Mutating an antibody against a HEAT repeat protein

The target, a HEAT repeat domain-containing protein from Zetaproteobacteria (possibly one domain of it): MKRLPGALMTDDDSQSSHAGFLLTVLADKDEDACLRENAAVYLGHMDDPMILAALICLASDADQYDRLLERCGNAIAETWDRNRDFDIRPVIDQVTEPAREAIRGWLNSK

The starting antibody Fv: VH: QVQLRESGPGLVKPSQTLSLTCTVSGDSVTTSGLYWNWIRQRPGRGLEWIGYISYDGTTNYNPSLRSRIAISLETAKNQLSLRLSSVSAADTAIYYCARDKGKSYSWSHFIAAEFWGQGTLVTVSS VL: DIQMTQSPSSLSASVGDRVTITCRASHNILAAFNWYQQKPGKAPKLLIYAIFFRQSGVPSRFSGSGSRTDFTLTISSLQPEDFAAYYCQQSRRGIATFGQGTRLEIK

Predicted starting complex, target first:
């Protein structure tokens, strides 16, 4: 199993390259499941609106398998919890049930 | 605060080359991570993206216009330019330059035009 | 080429109405999708970026939603200054495509 790149670098250009690689891994339906799931986890630690939008869109895709959808839901909830600068309720309504359950699990743990 | 201003001839004859300049203030056109667009709008019609040039001179063009477009940076003047060759009446439009939102996304450029010039009307007519 | 189709092409609504404008893409879009507002005689203004997020200075009555090929701009309580044209826009592989526009008229 391929390992994903390590922690996010602080340089903006390095962050952009790292995020782009992780998004490519996440979006590739033919990629190794462990890599895709880890990519969602790493992406959930980044504060970038484009990354968040990509996670929400993937979490809304019923053609994806449950474990990936759960990871995307966790990443969305973690991102929201850090910033609290958008309304999460429409996101909960839009995403698939596995992602929704993951988000709700985060909200209830408070 | 970044400001953009388009300039060029208001009238161009058919088959000639349309040349426009966008003068930028408040930012450098070579600031790492910034992308600069040309976008046009025919009178009473919708928006059409023409192309971009990045801070490092990398360009990408609308496929439907690609053979006629050249976008370049004039770094000494802090400007970008558009040349559109072999114009016809269909090229009559208001032309805008615009800077994309933020520094980001060198892995895959995301076009989101945040700052716009006022636009300049170019009429193609005999 | 990605095609972007907006609905409706025009609409009239009253102040206070909830207004919805939709945009359908011919291909799946991951995140690179925006909404613009253009008032008569003015340059366009970025309204919503990355599907969901309001640009700085945009009132909270504007919201974006959607995924894959179907996207929505909602104005929760229409105000007189919202009379404008609205355009969706995507980018994919460094190429931008706009929808044909929706003209919003206030009754």
């Amino acid at each position: 199993m391929k390992r994903l790149p390590g922690a996010l670098m602080t340089d903006d250009d390095s962050q952009s390259s790292h995020a782009g690689f992780l998004l490519t891994v996440l979006a590739d339906k033919d990629e190794d499941a462990c890599l895709r799931e880890n990519a969602a986890v790493y992406l959930g630690h980044m504060d970038d609106p484009m990354i968040l939008a990509a996670l929400i869109c993937l979490a809304s895709d019923a053609d994806q398998y449950d474990r990936l959808l759960e990871r995307c839901g966790n990443a969305i909830a973690e991102t929201w919890d850090r910033n609290r600068d958008f309304d999460i309720r429409p996101v909960i309504d839009q995403v698939t049930e596995p992602a929704r359950e993951a988000i709700r699990g985060w909200l209830n743990s408070k | 605060q970044v400001q953009l201003r388009e300039s060029g001839p208001g009238l161009v004859k058919p088959s000639q080359t349309l040349s426009l300049t966008c003068t930028v203030s408040g930012d450098s056109v070579t600031t790492s991570g910034l992308y600069w667009n040309w976008i046009r709008q025919r009178p009473g019609r919708g928006l059409e993206w023409i192309g971009y040039i990045s801070y490092d001179g990398t360009t990408n063009y609308n496929p439907s216009l690609r053979s006629r477009i050249a976008i370049s940076l004039e770094t000494a003047k802090n400007q970008l330019s558009l040349r559109l060759s072999s114009v016809s009446a269909a090229d009559t439009a208001i032309y805008y330059c615009a800077r994309d939102k933020g520094k980001s996304y060198s892995w895959s450029h995301f076009i989101a035009a945040e700052f716009w010039g006022q636009g300049t009307l170019v009429t193609v007519s005999s | 080429d990605i095609q972007m189709t907006q609905s409706p092409s025009s609409l009239s609504a009253s102040v206070g109405d909830r207004v919805t404008i939709t945009c359908r893409a011919s291909h799946n879009i991951l995140a690179a999708f925006n909404w613009y507002q253009q008032k008569p005689g003015k340059a366009p203004k970025l309204l919503i970026y990355a599907i969901f997020f309001r640009q700085s200075g945009v009132p909270s009555r504007f919201s974006g939603s959607g995924s894959r090929t179907d996207f929505t701009l909602t104005i929760s309580s229409l105000q007189p200054e919202d009379f404008a044209a609205y355009y969706c826009q995507q980018s994919r592989r460094g190429i931008a495509t706009f929808g044909q526009g929706t003209r919003l008229e206030i009754k």

The site is mostly helical, spanning target S16 to A27 and P49 to C57, with D48, D61, F86 and Q94 also contributing. Antibody residues are marked HC or LC for heavy or light chain and numbered sequentially along each; unmarked residues belong to the target. At the start, HC Y105, W107 and F110 in CDR-H3 meet the area around S16 and M50, while the light chain covers P49 to C57.

Every structure and outcome here comes from computation, and no affinity has been measured. Each variant is compared with the reference, the best design up to that point.

Q: What does HC S104T/Y105F with LC F53L do?

A: The predicted effect is strongly negative, with no reliable pose. HC Y105 hydrogen-bonds to D48, which phenylalanine cannot do without a hydroxyl, and leucine offers less surface than LC F53 lays against P49 and L52. Either loss could matter. HC S104 has no steady contact to lose.

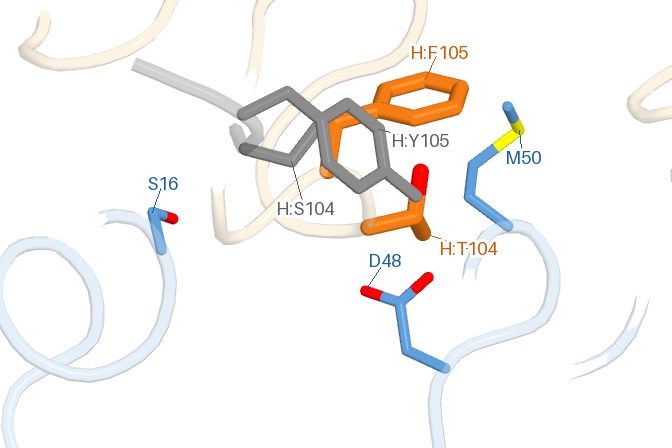
HC S104T/Y105F overlaid on the reference pose near S16, D48 and M50, with old side chains gray, new ones orange and target residues blue. Dashes in these pictures mark polar contacts in a single prediction; the discussion ignores those that don't recur across predictions.

Q: How does LC F52D/F53R fare?

A: It scores far below the reference, and its placement is uncertain. LC F52 rests against A53 and I56, and LC F53 against P49 and L52. Charged side chains probably pay a high price for shedding water on this nonpolar patch.

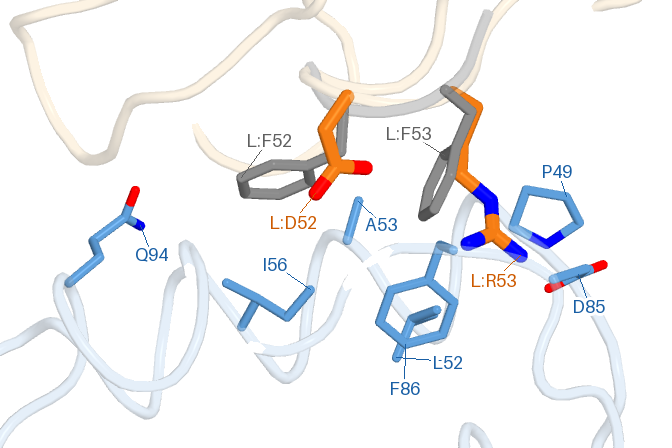
LC F52D/F53R overlaid on the reference pose near P49, L52, A53 and I56.

Q: What about HC F110Y with LC L30I/F53I?

A: This is predicted to impair binding severely, leaving no dependable model. The original residues touch M50 (HC F110), A54 (LC L30), and P49 and L52 (LC F53). An added hydroxyl or bulkier branching near the backbone may spoil those fits, but the effects cannot be separated.

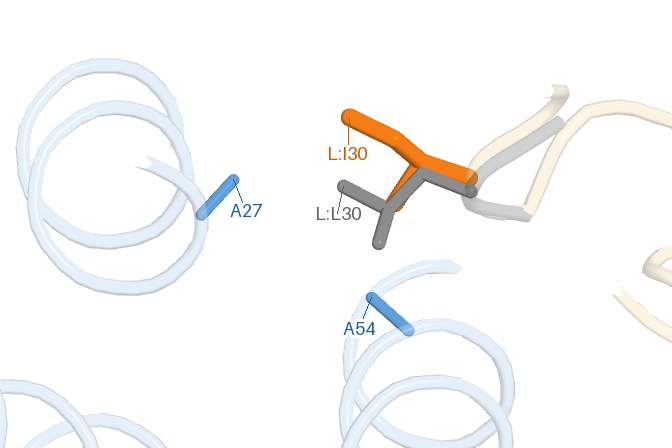
LC L30I with target A27 and A54.

Q: What comes of HC F110L with LC I51L?

A: Affinity is expected to fall sharply, and the complex cannot be modelled with confidence. HC F110 lies against M50, while LC I51 only grazes C57. Both replacements stay hydrophobic, and these contacts do not explain so large a drop.

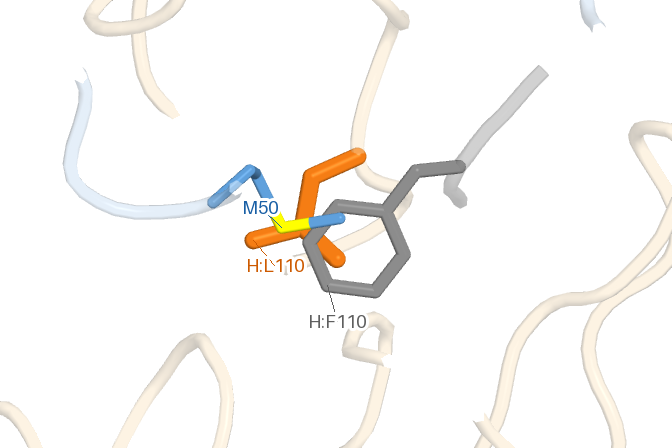
HC F110L beside target M50.

Q: And LC A31P/F53W?

A: The pair is predicted to improve binding and becomes the reference. LC W53 keeps P49 and L52, reaches I56 and F86, and hydrogen-bonds to the P49 backbone, as its indole NH allows. LC P31 retains alanine's contacts with M50, A53 and A54 and may stiffen CDR-L1. LC F52 picks up C57, while LC L30 leaves A54 and LC S67 leaves C57. Tryptophan makes the more visible change, though neither mutation is tested alone.

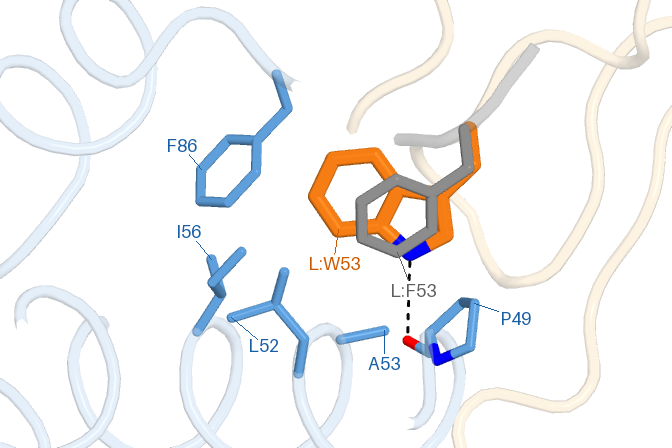
LC F53W among target P49, L52, A53, I56 and F86.

Q: What happens with HC Y105T and LC Y49T/F52I?

A: The variant scores well below the reference. Three aromatics shrink and the pose moves: HC T105 gives up M50 and only brushes D48, LC T49 loses P49, and LC I52 keeps A53 and I56 but not C57. LC W53 also slips off F86. New contacts, including a hydrogen bond from HC S104 to D48, apparently cannot compensate.

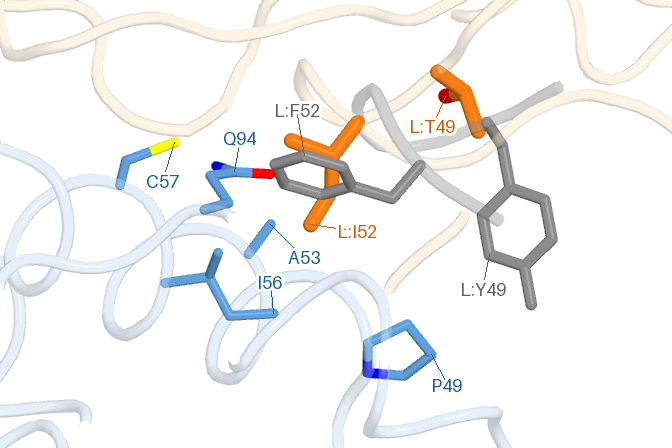
LC Y49T/F52I near target P49, A53, I56 and C57.

Q: How does HC S108D/F110N compare?

A: Its predicted effect is negative. HC N110 still meets M50, HC D108 now skims that residue, and HC Y105 gains I51. With little visibly lost, the contacts do not account for the decline.

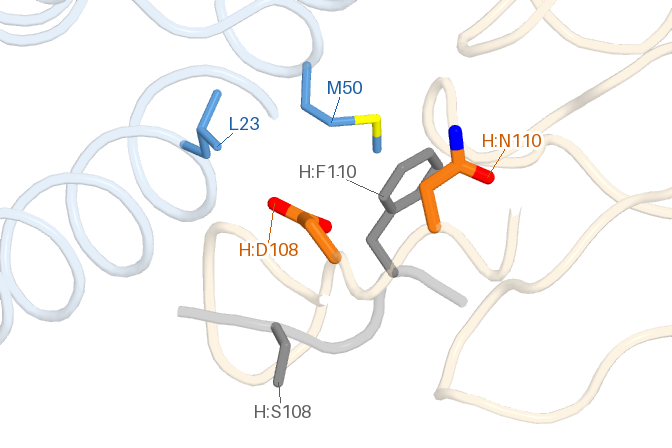
HC S108D/F110N with target L23 and M50.

Q: What follows from LC Y49K/A50Q/F52Y?

A: These mutations are expected to reduce affinity greatly, and no trustworthy pose emerges. LC Y49 covers P49, LC A50 sits at the edge of P49 and A53, and LC F52 lies across A53, I56 and C57. Adding a charge, an amide and a hydroxyl probably suits this greasy surface poorly.

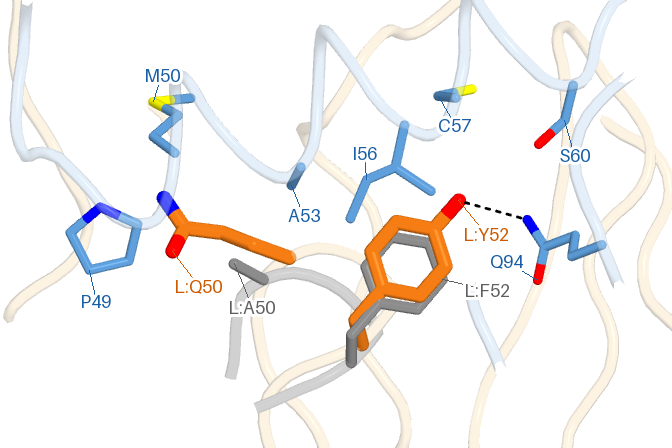
LC A50Q/F52Y near target P49, A53, I56 and C57.

Q: What does LC P31S/F52Y do?

A: It falls far below the reference, without a settled pose. Serine replaces the rigid ring of LC P31 over M50, A53 and A54, and tyrosine brings a hydroxyl toward A53, I56 and C57. Extra polarity is a plausible cause at either position.

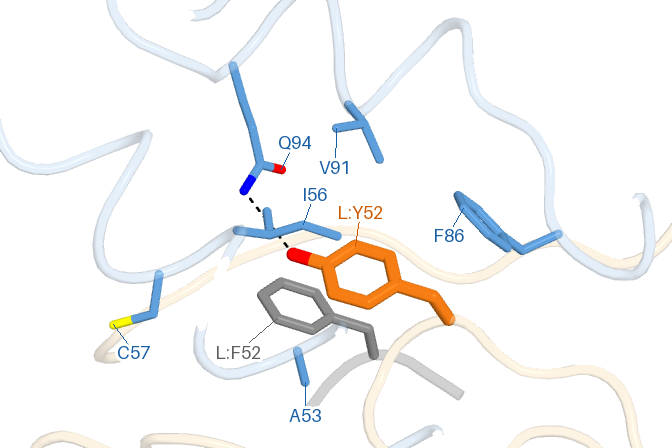
LC F52Y near target A53, I56 and C57.

Q: How about HC F110Y with LC P31G/Y49F?

A: The predicted effect is negative and large. HC Y110 and LC F49 keep M50 and P49 respectively, but LC G31 retains only glancing contacts with M50, A53 and A54. The pose shifts and LC F52 loses C57. Lost packing and a looser loop at the glycine are a reasonable guess.

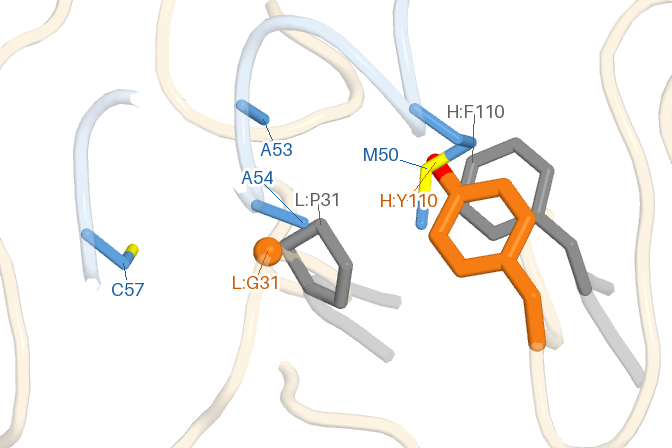
HC F110Y and LC P31G with target M50, A53, A54 and C57.

Q: What results from HC F110Y with LC A50P?

A: Binding is predicted to be badly impaired, and the pose is unresolved. LC A50 lightly touches P49 and A53, and proline there might distort CDR-L2. HC F110Y, at the M50 contact, has scored poorly in each combination, but always with other mutations.

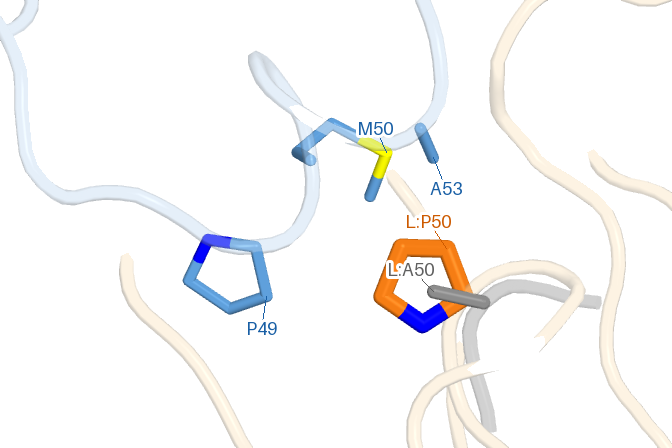
LC A50P near target P49, M50 and A53.

Q: What about HC S108D/F110N/E114D?

A: This variant scores above the reference and replaces it. HC N110 keeps M50, and neither aspartate contacts the target steadily. Elsewhere, HC K103 forms a salt bridge with D48, HC Y105 gains A19, and LC L30 gains M50. Since HC S108D/F110N alone scored lower, HC E114D makes the difference in this background, perhaps by changing how CDR-H3 sits.

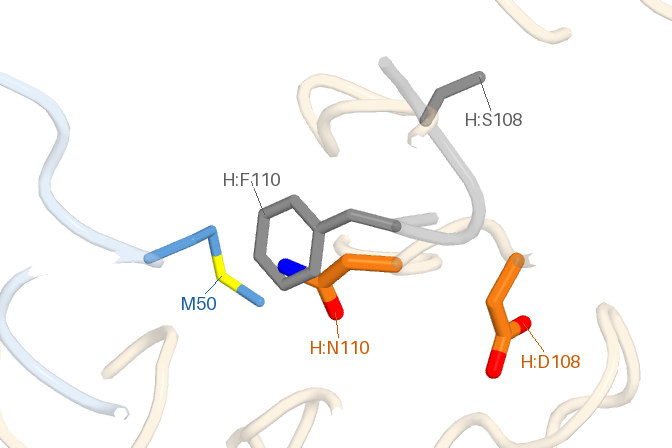
HC S108D/F110N with target M50.

Q: How does HC Y105S with LC L30F/W53F fare?

A: A steep loss of affinity is expected, with no credible pose. Serine is probably too short to replace HC Y105 against A19, G20, M50 and D48. Phenylalanine lacks the NH that LC W53 offers the P49 backbone, and LC L30F adds bulk beside M50.

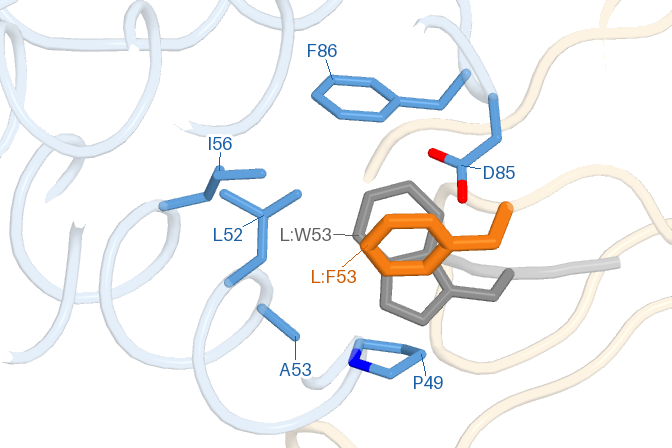
LC W53F among target P49, L52, I56 and F86.

Q: And HC N110K with LC I29V?

A: The pair scores far lower than the reference. HC K110 still touches M50, but the shorter LC V29 loses L23 and A27. The pose moves, LC L30 trades M50 for C57, and both HC K103 and HC Y105 lose their bonds to D48. Either mutation could drive the shift.

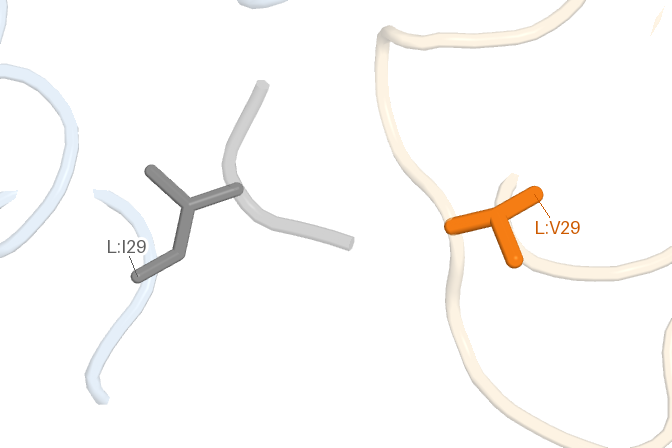
LC I29V, with the reference binder overlaid on the variant's pose and no target residue close enough to draw.

Q: What does HC S104G with LC I29F/A50V do?

A: It is predicted to impair binding. HC G104 gains a backbone hydrogen bond to S16, LC V50 presses more firmly on M50, and HC Y105 and LC S67 pick up I51 and C57 respectively. However, LC F29 loses L23 and hardly reaches A27, which may outweigh those gains.

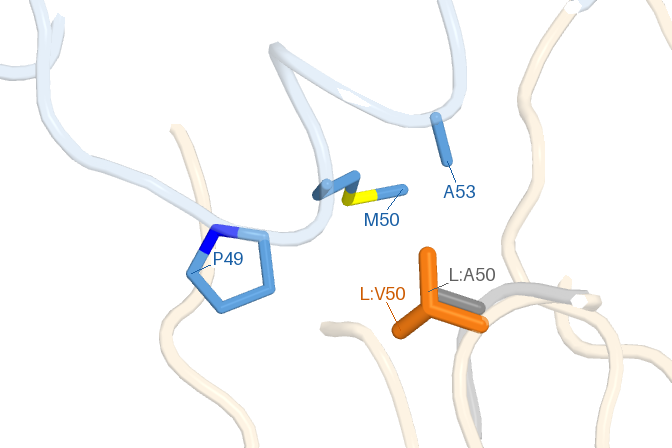
LC A50V near target P49, M50 and A53.

Q: What comes of HC S104N/N110D?

A: It is expected to enhance affinity and becomes the reference. HC N104 turns a faint contact with S16 into a backbone hydrogen bond, and HC D110 stays against M50. Glycine made such a bond too, so it need not depend on asparagine's side chain. The added negative charge may also contribute, though the contacts do not show how.

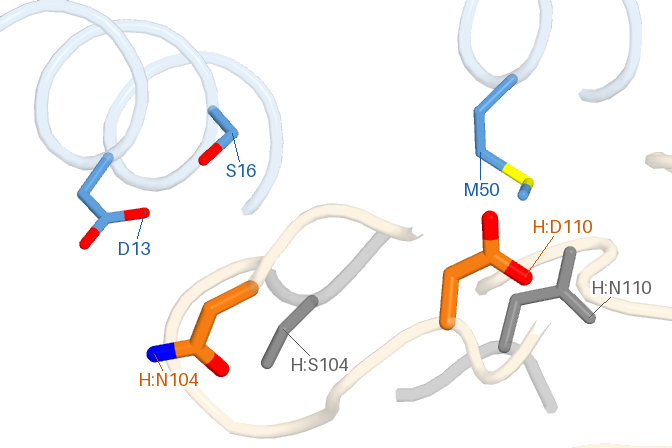
HC S104N/N110D with target D13, S16 and M50.

Q: How does LC Y49L/A50M compare?

A: The predicted effect is heavily negative, and the binder's position is uncertain. Leucine removes the ring that LC Y49 sets against P49, and methionine may be too long where LC A50 already meets M50.

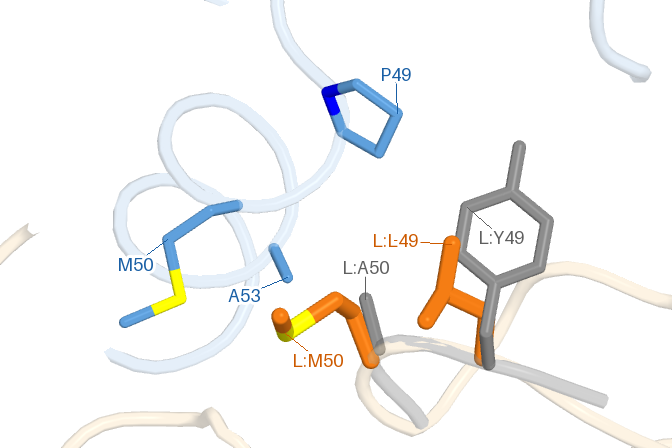
LC Y49L/A50M near target P49, M50 and A53.

The best design overall carries HC S104N/S108D/F110D/E114D and LC A31P/F53W. It scores far above the start, with a confidently predicted interface.

Its sequence: VH: QVQLRESGPGLVKPSQTLSLTCTVSGDSVTTSGLYWNWIRQRPGRGLEWIGYISYDGTTNYNPSLRSRIAISLETAKNQLSLRLSSVSAADTAIYYCARDKGKNYSWDHDIAADFWGQGTLVTVSS VL: DIQMTQSPSSLSASVGDRVTITCRASHNILPAFNWYQQKPGKAPKLLIYAIFWRQSGVPSRFSGSGSRTDFTLTISSLQPEDFAAYYCQQSRRGIATFGQGTRLEIK

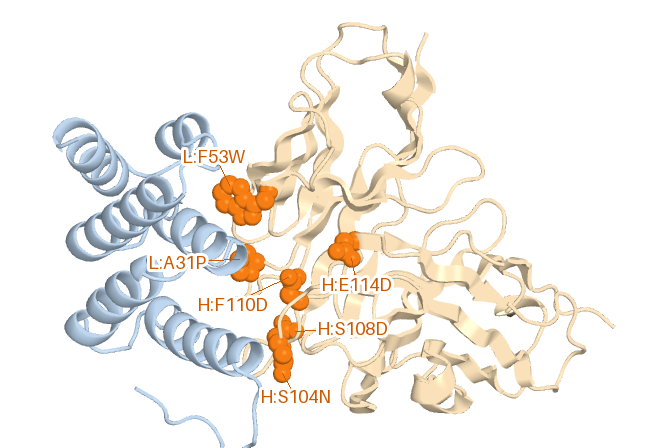
The whole final complex, with the target pale blue, the binder pale orange and side chains that differ from the start as orange spheres.

So what does this target want? The predictions favor broad nonpolar coverage of its P49 to C57 helix: tyrosine at LC 49 over P49, phenylalanine at LC 52 over A53, I56 and C57, and tryptophan at LC 53, reaching F86 and bonding to the P49 backbone. Around M50 they favor proline at LC 31, leucine at LC 30 and a small alanine at LC 50, with isoleucine at LC 29 meeting L23 and A27.

Polar contacts sit around that patch. HC K103 and the hydroxyl of HC Y105 engage D48, HC N104 makes a backbone hydrogen bond with S16, and LC R68 pairs with D61. The rings of HC Y105 and W107 cover G20. HC 110 can meet M50 without being aromatic, and aspartate at HC 114 is favored alongside HC S108D/F110N despite having no steady contact.

The predictions argue against shrinking HC Y105, adding charge or polarity at LC 49, 50, 52 or 53, replacing LC P31 with serine or glycine, and resizing LC I29. Because these mutations all come in combinations, each warning is an inference about that position.